# Fitting a minibinder to a cyclic nucleotide-binding domain

Let's begin with the surface our binder covers. It belongs to a cyclic nucleotide-binding domain-containing protein from an Actinomycetes bacterium, and it is mostly helical: a patch of leucines, valines and alanines, bordered by charged side chains.

Here is the target: MPQGLLPPLLAAGDECSFSDGESIVKLGEVGDHLFVVLSGAVVLRRPGHADKRLEAGSYFGEVGALSGETRVSEAIAEGAVSCVAVPRDALKEVLAGSPEAAWEMLGSLAQRVREA

And our 93-residue starting minibinder: SSELVEEFREEAAEFAEENMPNPKSPDDFEEFGEALWEMYAAYVEAIEEEGDDDEEIDELLEELRRLFAEFMMDFMAYIIENFLFGDWDSSSQ

Structure prediction before any mutation:
């Protein structure tokens, strides 16, 4: 997580909670929220790929929030999980309030392409 | 002035139209972002220099920041759609 992005994202969304095994994001559904993990762990599952485990301070769901595409993975709570759900319009305001955060998010995406 | 904000919109839109299809690598993505940032920064300076009223300057800068965020989000969406190929729904390290 880029350092300048986490505090404004946490302020921009609403807290939500999930029980062990609960689906947070369902594959193939339309969704426009980015999620920031506050506590617990989230397992991302996508066909043809190994599961990826996210912990507090990580975010997921940015593909839907940024591009409007359907969810490309399933996100499942491992144990009790708390997140902040940030809708697309709130993400836009976070980036508008901090051009530096927008720059940092672009850098994070560039790094993901390097690692893919 | 509101003319400066419209000039930024037109210049950034032209830049994006000419340059968005060309980035091929992460270094190109960062170069595109840097160019857009430098353009944004130049218009911040112009607005601050031309403005007489702190409230008007703040309103124009807020609008400029919203436009900058829109262009950055559009570019990030382009990167996702064309280079991540339906990969992870996560950006965490």
């Amino acid at each position: 997580m880029p350092q300048g992005l986490l505090p404004p994202l946490l302020a921009a969304g609403d807290e939500c909670s999930f029980s062990d095994g609960e689906s947070i994001v369902k594959l193939g559904e339309v969704g426009d929220h980015l999620f920031v993990v506050l506590s617990g762990a989230v397992v991302l599952r996508r066909p043809g790929h190994a599961d990826k485990r996210l912990e507090a301070g990580s975010y997921f769901g940015e593909v839907g929030a940024l591009s409007g595409e359907t969810r490309v993975s399933e996100a499942i709570a491992e144990g009790a999980v708390s997140c902040v759900a940030v809708p697309r319009d709130a993400l836009k305001e976070v980036l508008a309030g901090s051009p530096e955060a927008a720059w940092e998010m672009l850098g994070s995406l560039a790094q993901r392409v390097r690692e893919a | 002035s509101s003319e400066l904000v419209e000039e930024f919109r037109e210049e950034a839109a032209e830049f994006a139209e000419e340059n968005m299809p060309n980035p091929k690598s992460p270094d190109d993505f960062e170069e595109f972002g840097e160019a857009l940032w430098e353009m944004y920064a130049a218009y911040v300076e112009a607005i601050e220099e031309e403005g007489d009223d702190d409230e008007e300057i703040d309103e124009l800068l807020e609008e400029l920041r919203r436009l900058f965020a829109e262009f950055m989000m559009d570019f990030m969406a382009y990167i996702i759609e064309n280079f991540l190929f339906g990969d992870w729904d996560s950006s965490s390290q």

The binder meets this patch mainly through its second and third helices. Every structure and binding outcome here is a computational estimate, and none has been measured. A script picks the mutations and applies them to the best design so far, the incumbent. Residues are the binder's unless I assign them to the target.

## M73I and A77L

With M73I and A77L, both in helix 3, computed binding goes up. I73 keeps methionine's contacts with target L66 and L95 but lets go of target K92. L77 reaches target L66 as well as S67, and the pose shifts. Fuller hydrophobic coverage may explain the gain, though we cannot credit either mutation alone. This mutant becomes the incumbent.

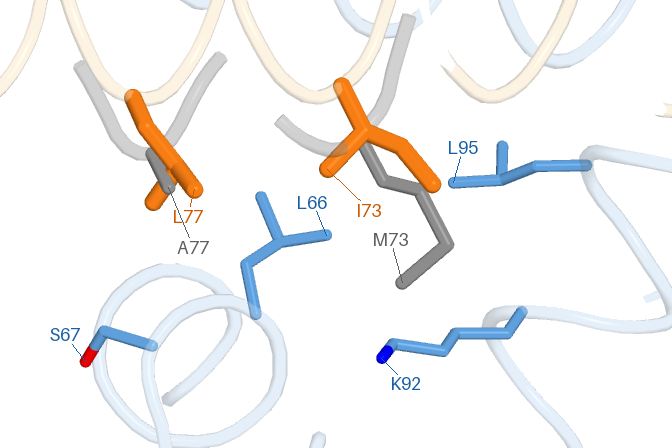
M73I and A77L near target L66, S67, K92 and L95, with old side chains gray, new ones orange and target residues blue. Here and below, any dashes link polar atoms that lie close in one sampled model; the description keeps to bonds found in a majority of the models.

## R66Q, M76S, D89E and Q93E

Together, R66Q, M76S, D89E and Q93E score far below the incumbent. In helix 3, M76 nestles against target M105, L106 and L109, a greasy patch that small, polar serine only skims. Q66 forfeits the salt bridge to target E93. The tail positions 89 and 93 make no lasting contact, so I suspect the helix changes.

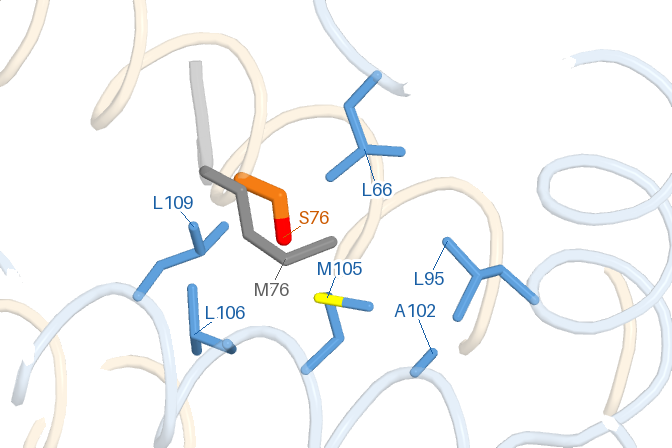
M76S among target L66, M105, L106 and L109.

## P26K, F68Y and D89W

P26K, F68Y and D89W are predicted to diminish binding sharply. In helix 2, K26 hydrogen-bonds to the backbone of target V113 but loses proline's contact with target A110. Y68 stays on target P99, and W89 finds target V72. Perhaps proline's compact, rigid ring matters more than these additions.

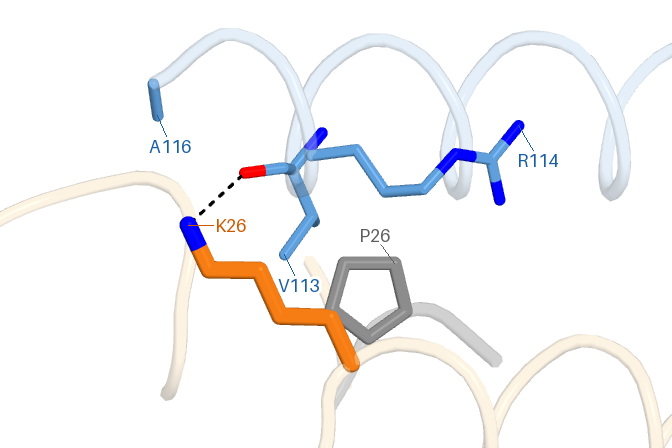
P26K beside target V113, R114 and A116, with the old binder laid onto the new pose.

## D27E, F83L and D89L

Computed binding goes far down with D27E, F83L and D89L. Yet E27 preserves the salt bridge to target R114, L83 in helix 3 still meets target V113, and position 89 stays free. The contacts leave this drop unexplained.

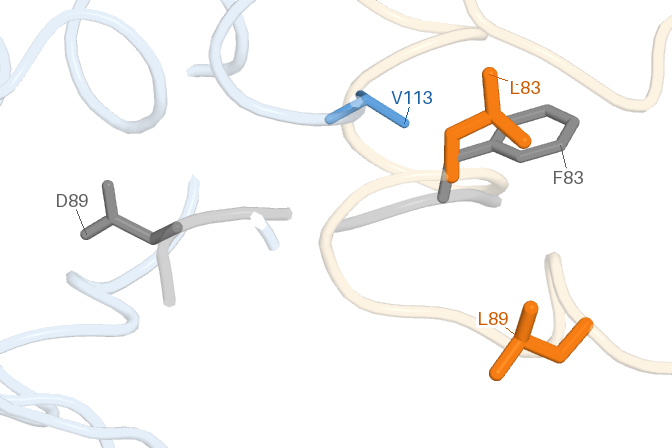
D89L and F83L with target V113, the old binder laid onto the new pose.

## L77Y and I80F

The pair L77Y and I80F is predicted to destabilize the complex. Y77 trades contact with target L66 for a hydrogen bond to target E69. F80 keeps isoleucine's hydrophobic partners and adds target E62. The pose shifts, suggesting that the rings are awkward to accommodate.

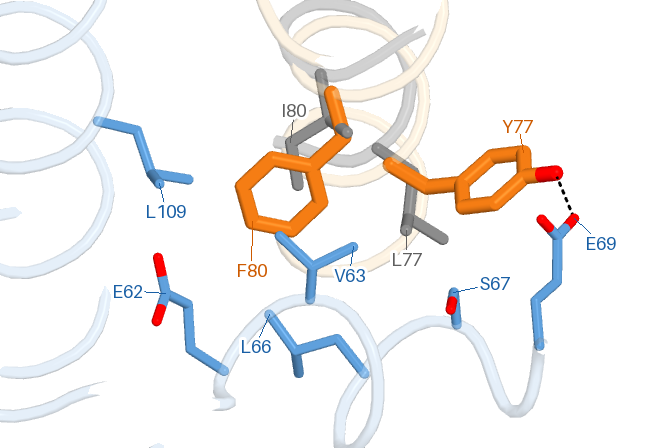
L77Y and I80F against target E62, V63, L66, E69 and L109.

## M76A and F85L

The mutant with M76A and F85L scores far below the incumbent. At the end of helix 3, F85 only grazed target R46, whereas L85 settles against target V63, E69 and V72. But A76 hardly reaches target L106 and L109, probably leaving a hollow where methionine sat.

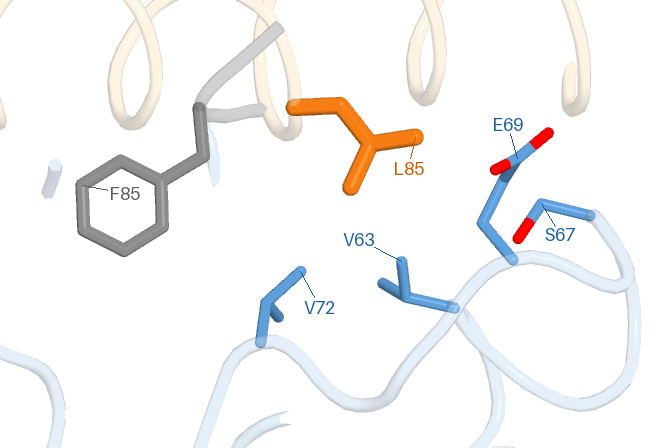
F85L near target V63, E69 and V72, with the old binder superimposed on the new pose.

## D27N, G33S, F85L and Q93H

With D27N, G33S, F85L and Q93H, computed binding goes down. L85 again finds target E69 and V72, S33 engages target W103 and L106, and H93 stays free. However, neutral N27 holds target R114 by a hydrogen bond instead of a salt bridge. The pose also moves, parting P26 from target A110 and E34 from target W103. These helix 2 losses may outweigh the gains.

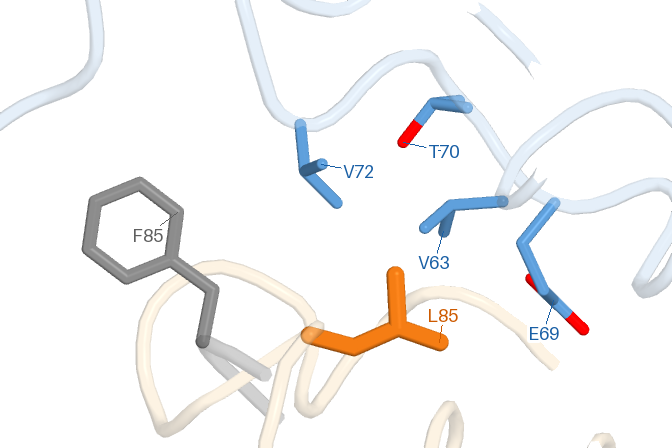
F85L with target V63, E69, T70 and V72, the old binder laid onto the new pose.

## R66Y, M76V, S91Q and S92W

R66Y, M76V, S91Q and S92W are predicted to destabilize the complex severely. No reliable arrangement emerges, so I can't describe new contacts. We know only that the mutant replaces R66, which paired with target E93, and M76, which covered the hydrophobic patch, along with two unengaged tail serines.

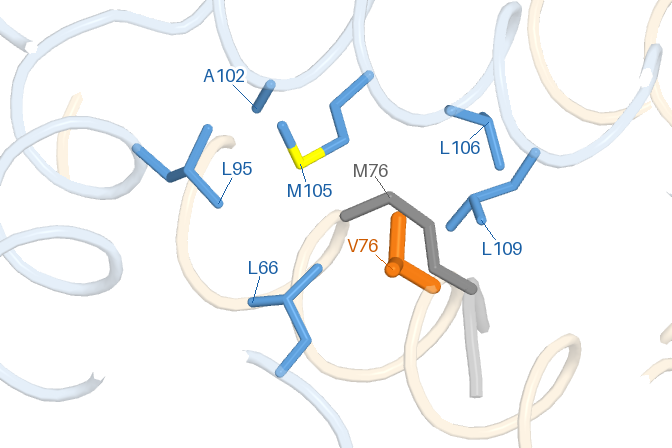
M76V with target L66, M105, L106 and L109.

## P26Q, I79T and F83L

Computed binding falls steeply with P26Q, I79T and F83L. Q26 hydrogen-bonds to target R114 but leaves target A110 and V113. T79 meets target L109, and L83 adds target R112. In the shifted pose, D27 and E30 both lose their salt bridges to target R114, so helix 2 seems less well seated.

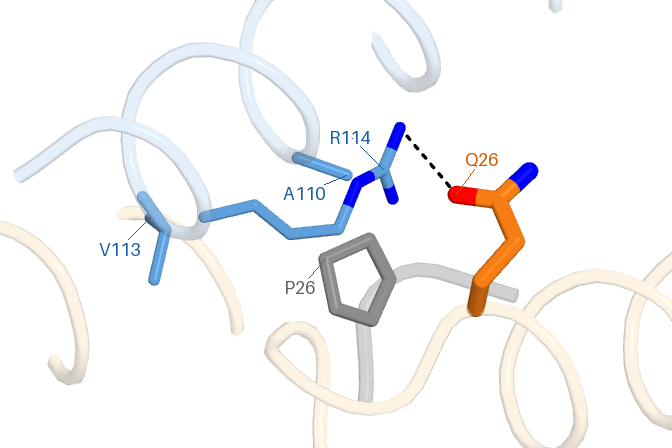
P26Q beside target A110, V113 and R114.

## E81Y, F85L and W88Y

E81Y, F85L and W88Y are predicted to boost binding. E81 had no regular partner, whereas Y81 lies against target S67 and E69, hydrogen-bonding to the former's backbone and to the latter. A neutral donor plausibly suits this acidic edge better than glutamate does. L85 covers target V63, E69 and V72, while Y88 stays unengaged. All three mutations pass into the new incumbent.

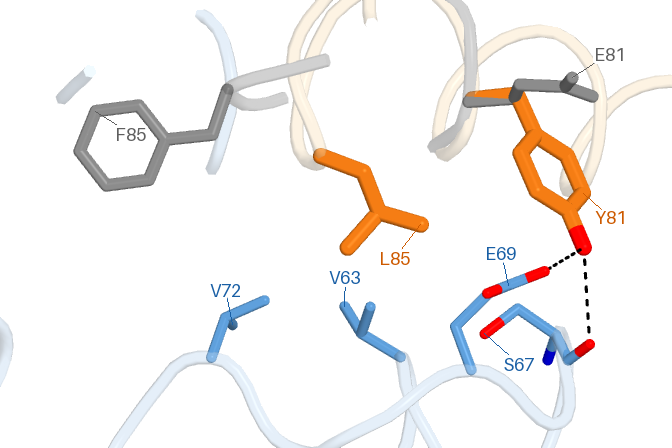
E81Y and F85L near target V63, S67, E69 and V72, with the old binder superimposed on the new pose.

## R65H, R66K and A69R

Next, R65H, R66K and A69R, all in helix 3, score far below the incumbent. H65 gains a hydrogen bond to the backbone of target A96, and R69 reaches target L95. But K66, though still positive, loses the salt bridge to target E93, and M76 slips off target L66. Arginine may also be too bulky for alanine's place.

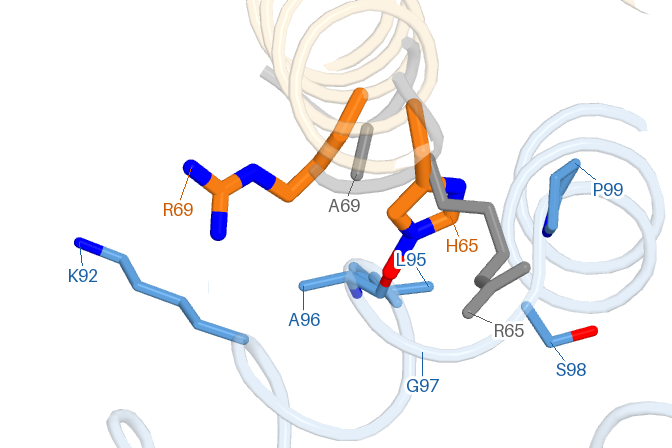
R65H and A69R along target L95, A96, S98 and P99.

## A69G, Y81F and L84R

A69G, Y81F and L84R bring computed binding down. Each removes something that may contribute. Glycine scarcely reaches target A96, phenylalanine lacks the hydroxyl for bonding to target S67 and E69, and R84 abandons leucine's place against target R112 and V113.

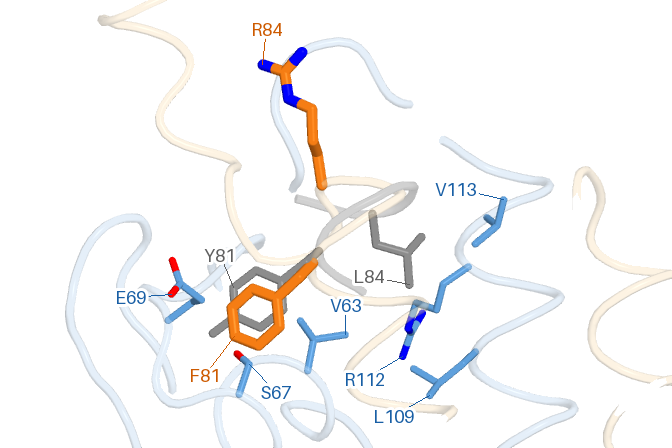
Y81F and L84R with target S67, E69, R112 and V113.

## F29W, M76K and L84I

F29W, M76K and L84I are predicted to diminish binding greatly. The original side chains all met hydrophobic target residues, including L106 and V113, but the mutant's placement is too uncertain to interpret. Burying lysine's charge at position 76 is one plausible cost.

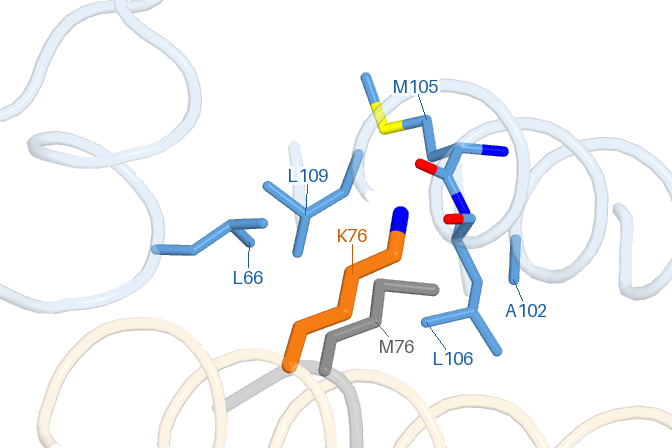
M76K among target L66, A102, M105, L106 and L109.

## R65V and I73P

With R65V and I73P, computed binding goes far down. R65 rested on target P99 and I73 on target L95, and we have no trustworthy pose for their replacements. Proline in the middle of helix 3 may disrupt the helix itself.

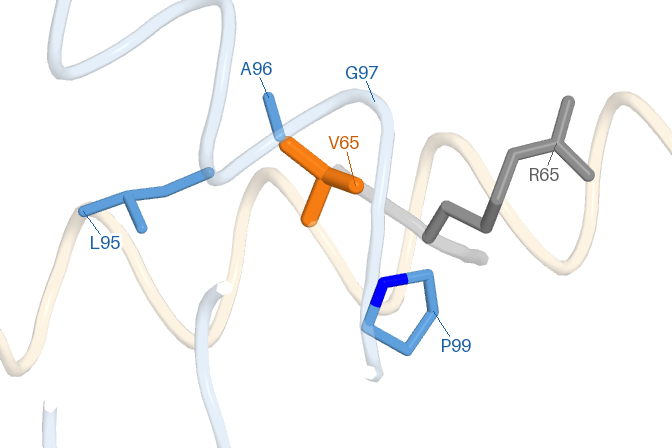
R65V near target L95, A96 and P99, with the mutant laid onto the earlier design's pose.

## G33M, R66K, A69N and F75I

The combination G33M, R66K, A69N and F75I scores below the incumbent. M33 leans on target W103 and L106, N69 hydrogen-bonds to the target backbone at L95 and A96, and I75 retains target L106. P23 gains contacts as P26 loses some. The salt bridges from positions 27 and 66 both disappear, which may tip the balance.

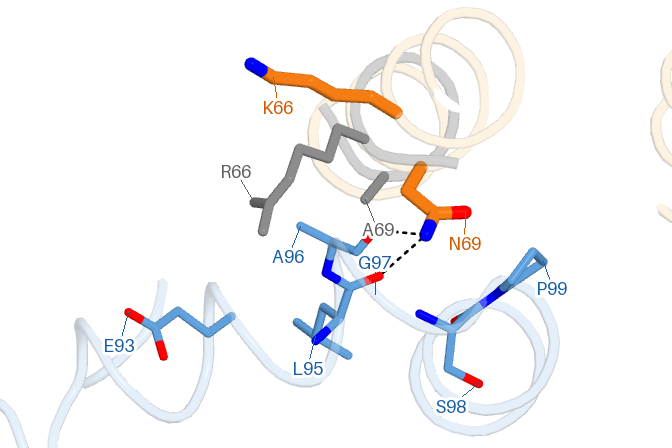
A69N and R66K beside target E93, L95, A96 and P99.

## D27T, E30N and F83I

D27T, E30N and F83I are predicted to destabilize the complex strongly. I83 still touches target V113, but both salt bridges to target R114 vanish, and P26 loses target A110 and R114. Leaving that arginine without an acidic partner probably loosens helix 2.

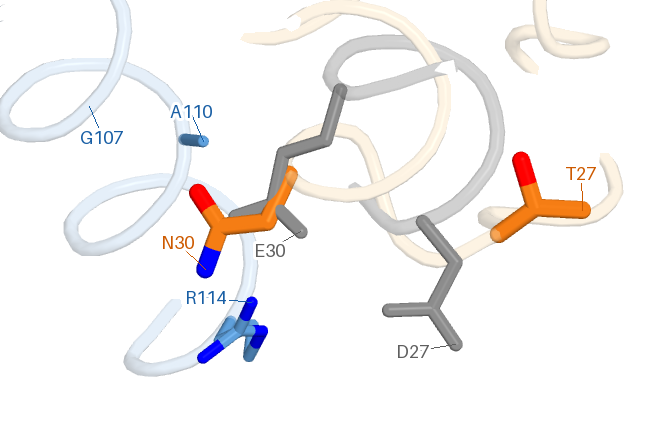
D27T and E30N facing target G107, A110 and R114.

## E30L, E34Q, E62R and D87H

With E30L, E34Q, E62R and D87H, computed binding goes up. L30 exchanges a salt bridge to target R114 for hydrophobic contact with target A110, while D27 still pairs with that arginine. One acidic partner apparently suffices. Q34 eases away from target W103, and positions 62 and 87 make no persistent contact. No mutation is isolated here, and all four are kept.

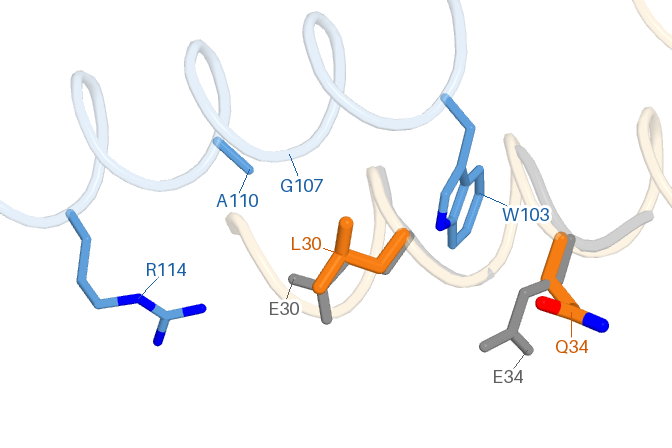
E30L and E34Q near target W103, A110 and R114.

## What this target wants

That last mutant is our overall best. It carries E30L, E34Q, E62R, M73I, A77L, E81Y, F85L, D87H and W88Y, and it scores far above the starting design, with a confidently predicted interface.

Its sequence is: SSELVEEFREEAAEFAEENMPNPKSPDDFLEFGQALWEMYAAYVEAIEEEGDDDEEIDELLRELRRLFAEFMIDFMLYIIYNFLLGHYDSSSQ

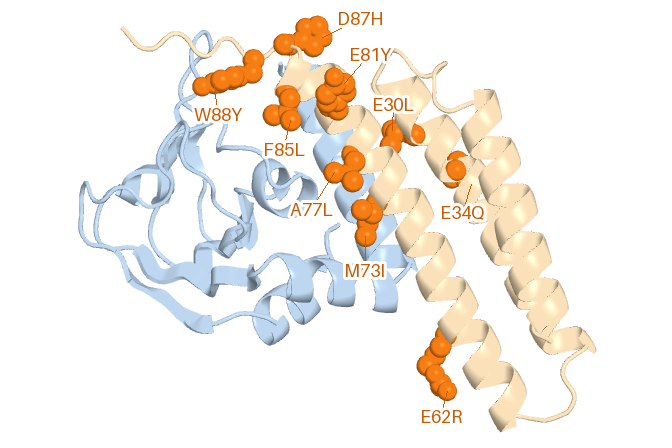
The final complex, with the target pale blue, the binder pale orange and side chains that differ from the start as orange spheres.

So what should we take home? Mutations always came in groups, so these lessons are inferences. The predictions favor a hydrophobic face on helix 3, with M72, I73, M76, L77 and I80 covering the patch around target L66, L95, L106 and L109. Every mutant replacing M76, whether with serine, alanine, valine or lysine, scores far lower. Over target A110 and V113, the favored set is P26, F29, L30, F83 and L84.

Around the rim, the predictions favor aspartate at 27 for target R114, arginine at 66 for target E93, and a small alanine at 69 against target A96. Tyrosine at 81 and leucine at 85 appear to suit the edge near target E69, although Y81's contacts do not persist in the final model.

They disfavor shrinking or charging position 76, replacing P26 or the aromatic F83, and putting proline within helix 3. And in these models, a new hydrogen bond at the edge seldom makes up for lost hydrophobic contact or an abandoned charge on the target.